# A minibinder against a DUF559 protein

Let's begin with the surface our binder covers. The target, a DUF559 domain-containing protein from the TACK group, offers an exposed strand with backbone groups free to pair. Beside it lie hydrophobic side chains, arginines and the end of a helix. Our binder, 84 residues long, lays one of its own strands along that edge.

Here is the target: MRRKVKRRLRTRARIWRITPKAYTSGEMAVIRELQSRGITFFTQQQVRVGSRRFIIDIFVPPNIAVEIDGPHHMSSLRASRDKVKDELLRSMGVKVLRFQDSVARSKPSEVVDAIVREIEASQSKE

And here is the starting binder: SNLTIDVEDAEAVSMEIRRKGKIWTVDIKIKDKTLDEAEEILDEIARIGREKTGKNPLIRVHPPIVDKNGKTTYRYTLILLPPQ

Structure prediction before any mutation:
């Protein structure tokens, strides 16, 4: 055990846990649209970047993160944390798309159209 | 053009390395280990990935698979994105 002990202090129990969660109506609308189009995606995707851990609302492999902001997205502290998350992910080459829940609920086709455009942009780089 | 990642405990670790364009994807399964041991192995793989690409990888953490005997396989996908 030559190099390990201090790392056991991290909150390791949560890195693989799938927590049951009720999706917002906007999240559900986008999920149903992605399913209907046969697009591969994962919800509540746990990710690590170095020592930082995030949960991504909807992840479209290999590098598209989709965040759907709930109706209680009002805190300046939460806004700052989302900005740090988005900047870190974008600096790595992750495409981060962020939508308000009300938009996702009322216009899910338009949200998924934006996702498809990112998928297609990646594929045009043969 | 090929990415190689050598780790200790190779019998416990299965890796599938794929490339599409400039992006490397490493699917990792770790068996016969505790969660803490699996994370130490994952940290070593991530360190090697950082050394070879210049950036920390994005690591997707998947639900583990528990077989009928109660044995757990931990599953991860490392995504190695090109420098900015």
């Amino acid at each position: 055990m030559r190099r390990k002990v201090k790392r056991r202090l991290r909150t390791r129990a949560r890195i693989w846990r799938i927590t049951p969660k009720a999706y917002t109506s906007g999240e559900m609308a986008v999920i149903r649209e992605l399913q209907s189009r046969g697009i591969t995606f994962f919800t509540q995707q746990q990710v690590r970047v170095g020592s930082r851990r995030f949960i991504i609302d909807i992840f479209v492999p290999p590098n598209i993160a989709v965040e759907i902001d709930g109706p209680h997205h009002m805190s300046s502290l939460r806004a700052s944390r989302d900005k740090v998350k988005d900047e870190l992910l974008r600096s790595m080459g992750v495409k981060v798309l962020r939508f308000q829940d009300s938009v996702a609920r009322s216009k899910p086709s338009e949200v998924v159209d934006a996702i498809v455009r990112e998928i297609e942009a990646s594929q045009s780089k043969e | 053009s090929n990415l190689t990642i050598d780790v200790e405990d190779a019998e416990a670790v299965s890796m599938e390395i794929r490339r599409k364009g400039k992006i490397w994807t490493v699917d990792i399964k770790i068996k016969d280990k505790t969660l803490d041991e699996a994370e130490e192995i994952l940290d070593e793989i991530a360190r090697i990935g950082r050394e070879k690409t210049g950036k920390n990888p994005l690591i997707r953490v998947h639900p583990p698979i528990v077989d009928k005997n109660g044995k757990t396989t931990y599953r991860y996908t490392l995504i190695l994105l090109p420098p900015q």

Every structure and binding outcome here is computed, not measured. We compare each variant with the reference, the best design so far, which is initially the starting binder.

## The helix and the sheet

We begin with D43W, in the binder's first helix, and this binder is predicted to stick far worse than the reference. D43 forms a salt bridge with target R48. With tryptophan there, the complex has no reliable pose. We have removed a charge and added a bulky ring, and either could be responsible.

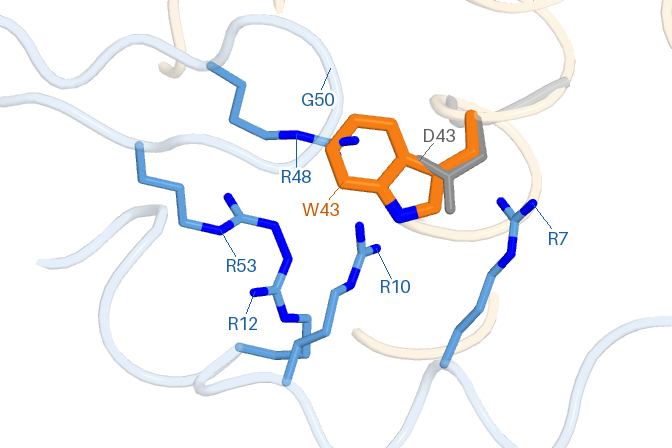
D43W laid onto the reference pose near target R48 and R53, with the old side chain gray, the new one orange and target residues blue. These views use one predicted model apiece and draw its polar contacts as dashes; some don't hold up in repeat predictions, and the text doesn't count them.

Next, L81A, in the binder's fifth strand, raises a flag for possible affinity loss. Leucine rests against target M92 and G93, where the helix ends, while alanine only grazes M92. The longer side chain probably supplies useful hydrophobic cover.

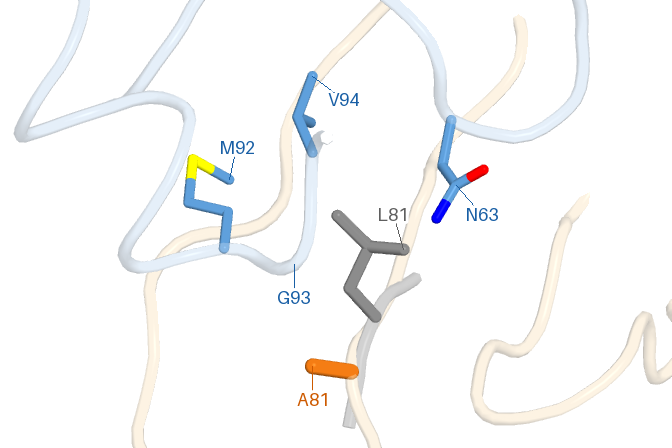
L81A with target N63, M92, G93 and V94.

For R60D, in the binder's third strand, the computed call is much worse. Arginine lies against target F42, Q45 and F59 and hydrogen-bonds to Q45. Aspartate leaves us without a dependable pose, plausibly because a short, charged group is a poor cover for two aromatic rings.

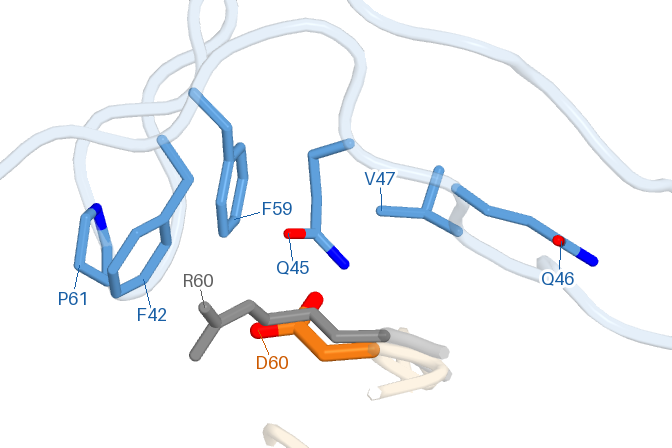
R60D with target F42, Q45 and F59.

Now take two mutations together, E40S in the helix and H62F in the loop after the third strand. This binder is expected to hold on better than the reference. Position 40 makes no lasting target contact with either side chain. Histidine at 62 brushes target W16 and Q45, and phenylalanine brushes only Q45. Elsewhere, binder K55 now leans on target M92.

These contacts explain little, and we cannot divide the credit between the mutations. Both go into the new reference.

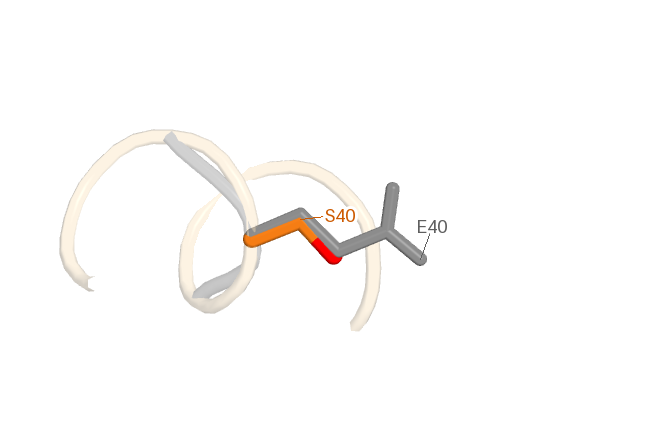
E40S, with the old binder laid onto the new pose and no target residue near enough to draw.

## Along the paired strand

With V61I, the predicted affinity looks essentially unchanged. Binder V61 pairs its backbone with target Q46, makes a backbone hydrogen bond with Q45, and sits against Q46 and R48. Isoleucine keeps those bonds and the Q46 packing, though the pose shifts and the R48 contact drops away. The backbone may be what matters most here. We keep valine.

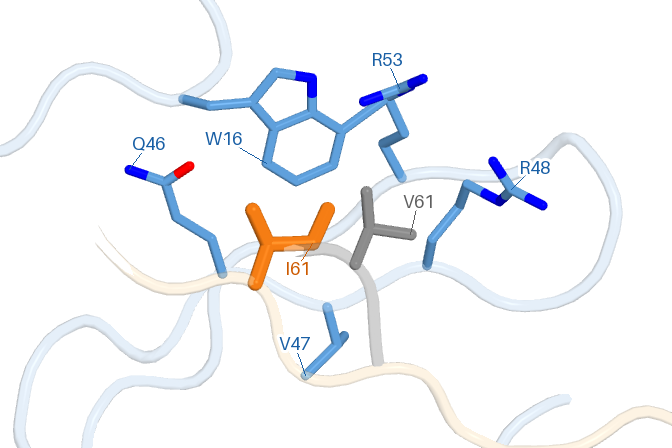
V61I with target Q46, V47 and R48.

Our computed verdict on I59L is far worse. Binder I59 pairs backbone to backbone with target R48 and also packs against it. With leucine, no convincing pose emerges.

Why should an isomer matter so much? Isoleucine branches at the beta carbon, which favors strands, while leucine branches farther out. A disturbed strand or a poorer fit is a reasonable guess, though the contacts cannot settle it.

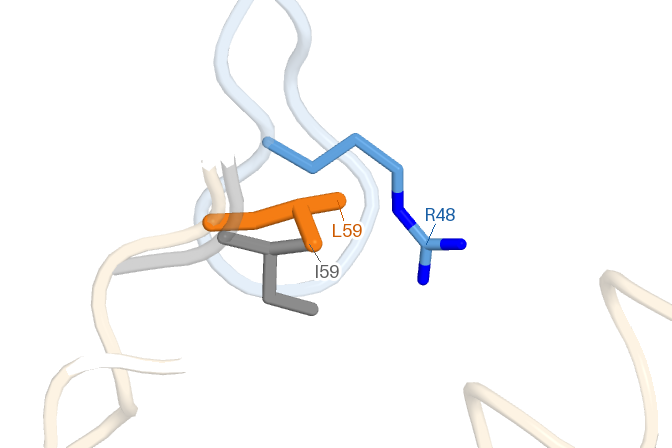
I59L laid onto the reference pose beside target R48.

One position back, the binder carrying L58F is modelled to grip less well than the reference. Leucine nestles against target V47 and F59. Phenylalanine keeps these and reaches target I56, L89 and V94 as well. But binder K55 loses its packing and hydrogen bond with target M92, and binder V61 loses its contact with target R48. The rigid ring seems to win its contacts at its neighbors' expense.

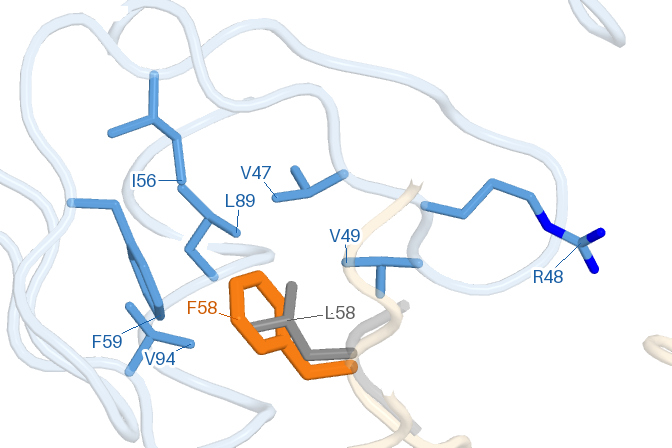
L58F with target V47, I56, F59, L89 and V94.

N56S, in the same strand, appears neutral for predicted affinity. Asparagine only skims target V49, G50 and M92. Serine skims just M92, in a shifted pose. Those light contacts apparently contribute little in this design, and N56 stays.

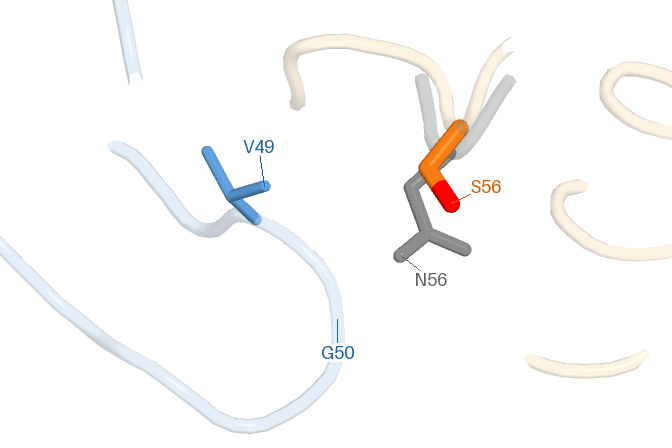
N56S with target V49 and G50.

For L58Q together with V61T, the prediction is much worse. We lose any reliable pose, where the reference has L58 against target V47 and F59, and V61 paired with target Q46. Both mutations add polarity. Putting an amide into a hydrophobic patch could be costly, but neither mutation is tested alone, so we cannot assign the blame.

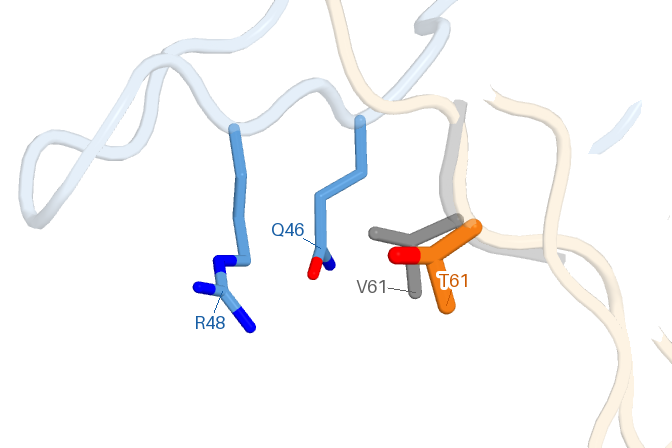
V61T laid onto the reference pose beside target Q46 and R48.

## Around the strand: loops, helix and aromatic patch

The binder with P63Y, in the loop after the third strand, is predicted to attach far more weakly than the reference. Proline lies against target W16. Tyrosine instead hydrogen-bonds to target Q46, and the binder adopts a different pose. Proline probably both shapes this loop and suits the flat tryptophan ring, and a new hydrogen bond does not compensate.

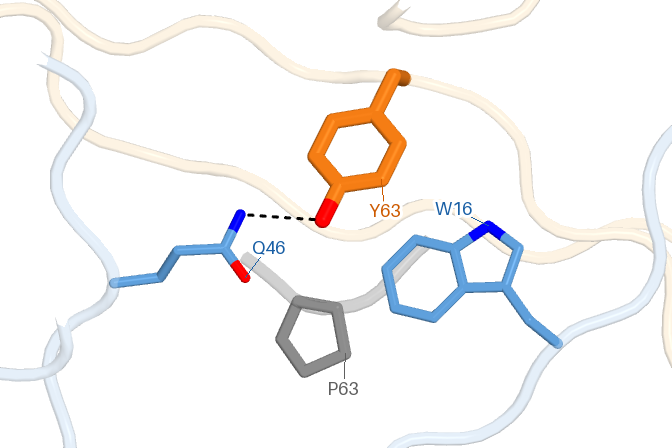
P63Y with target W16 and Q46, the old binder laid onto the new pose.

Back in the helix, D43N points to a possible drop in affinity. The salt bridge to target R48 becomes a neutral hydrogen bond, and the pose shifts. Asparagine is nearly the size of aspartate, so this suggests that the charge itself matters. The steeper fall with tryptophan may reflect bulk on top of lost charge.

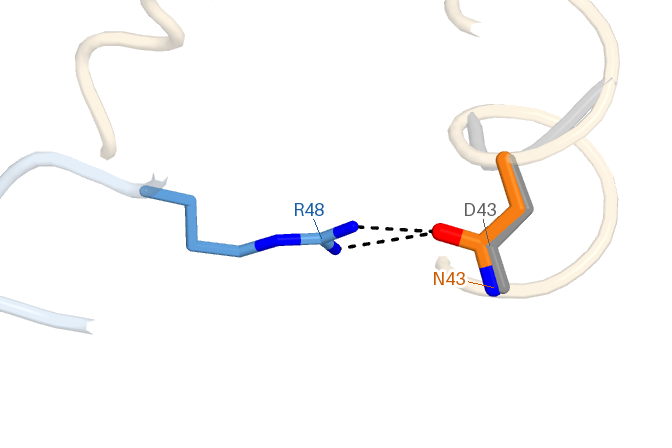
D43N with target R48, the old binder laid onto the new pose.

On R60M, the computed call is better. Methionine keeps arginine's packing against target F42, Q45 and F59 but gives up the hydrogen bond to Q45. The pose shifts, and binder F62 comes to rest on target F42.

Think back to aspartate here. Both replacements remove the positive charge, but only methionine retains a long nonpolar chain, which is likely what this patch rewards. M60 joins the reference.

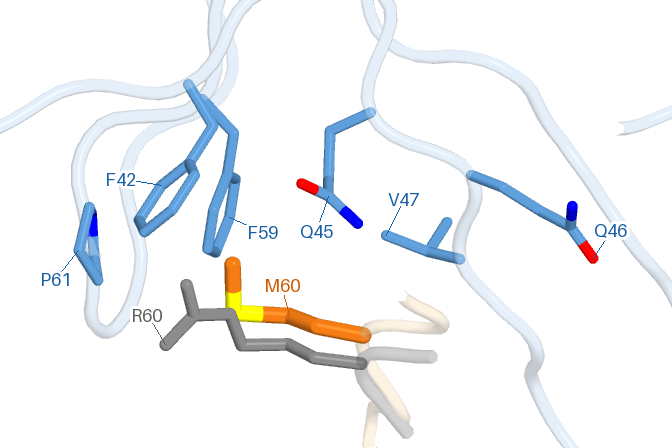
R60M with target F42, Q45 and F59.

With K68Q, in a binder loop, we expect the binder to stick about as well as the reference. Neither lysine nor glutamine keeps a steady contact with the target, so the charge seems unimportant. We retain K68.

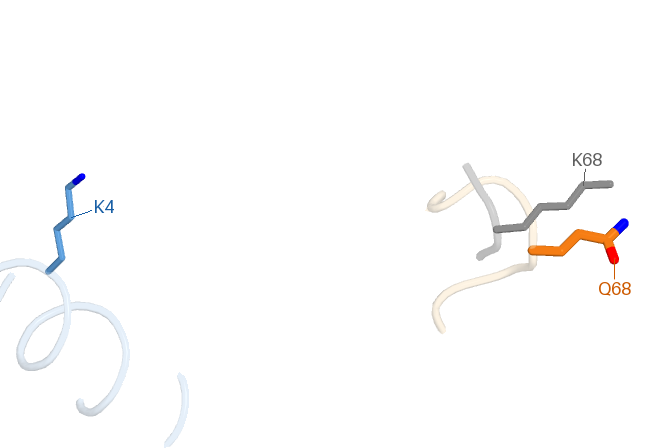
K68Q with target K4.

K55L, in the loop leading into the third strand, signals a possible affinity gain. Lysine hydrogen-bonds to the backbone of target M92, whereas leucine has no persistent target contact. Now look at the neighbors. Binder N56 takes over the bond to M92 and packs against it, and binder F62 settles onto target Q45, although binder L81 loses touch with target G93.

The benefit is presumably indirect, coming from how the binder seats itself. We carry L55 forward.

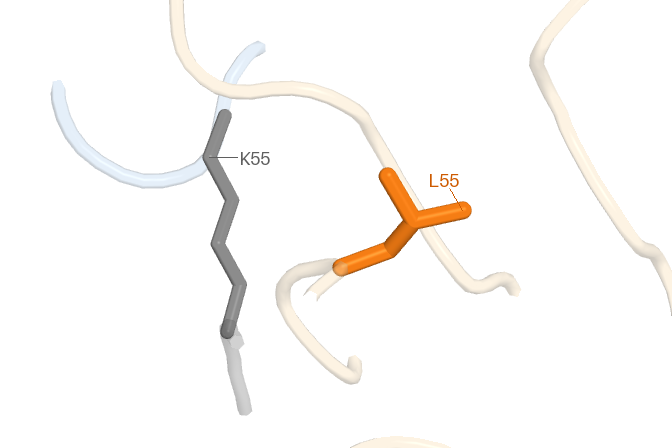
K55L, with the old binder laid onto the new pose and no target residue close enough to show.

## Side chains on the two faces of the strand

For V61E, the prediction is no real difference. Glutamate preserves valine's backbone bonds with target Q45 and Q46. It adds a hydrogen bond to Q46 and salt bridges to target R48 and R53, packing against both arginines. The cost of stripping water from these charges may cancel their attraction. As with isoleucine, the backbone pairing holds and the outcome hardly moves, so V61 remains.

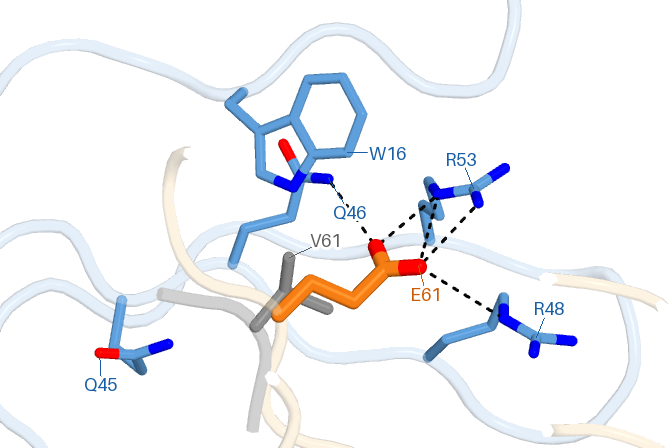
V61E with target Q45, Q46, R48 and R53.

The binder bearing L58M is modelled to hold about as well as the reference. Methionine keeps leucine's contacts with target V47 and F59 and extends to V49 and V94. A flexible chain may be easier to accommodate than the phenylalanine ring, but the added reach brings no evident advantage. We keep leucine.

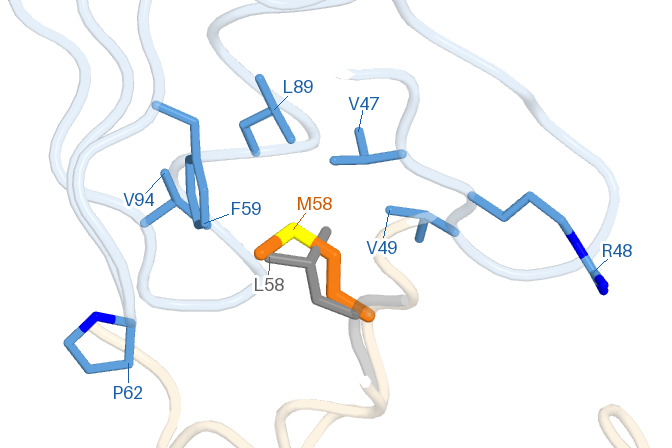
L58M with target V47, V49, F59 and V94.

## What this surface asks for

The best design overall carries E40S, K55L, R60M and H62F. It is predicted to bind far better than the starting binder, with a confidently modelled interface.

Here is its sequence: SNLTIDVEDAEAVSMEIRRKGKIWTVDIKIKDKTLDEAESILDEIARIGREKTGLNPLIMVFPPIVDKNGKTTYRYTLILLPPQ

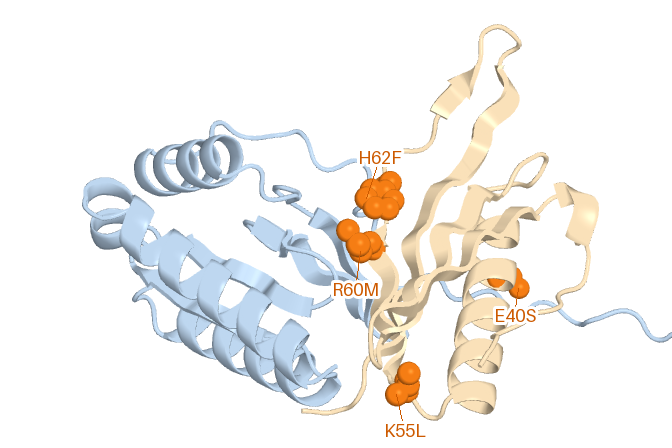
The whole final complex, with the target pale blue, the binder pale orange and side chains that differ from the start as orange spheres.

So what do the predictions favor? At the center, they favor a binder strand paired through positions 59 and 61 with target R48 and Q46. Keep isoleucine at 59, where even leucine is costly. Position 61 accepts valine, isoleucine or glutamate.

On the strand's other face, they favor nonpolar side chains: leucine or methionine at 58 against target V47 and F59, and methionine at 60 over target F42 and F59, with binder F62 alongside. Avoid phenylalanine at 58 and aspartate at 60, and be wary of making 58 and 61 polar together.

Around the edges, they favor aspartate at 43, facing target R48, over asparagine or tryptophan. They prefer proline to tyrosine at 63, and leucine to alanine at 81. Leucine at 55 is favored too, with binder N56 bonding to target M92. Above all, extra contacts alone do not earn a better prediction on this surface, so judge each side chain by what happens to its neighbors as well.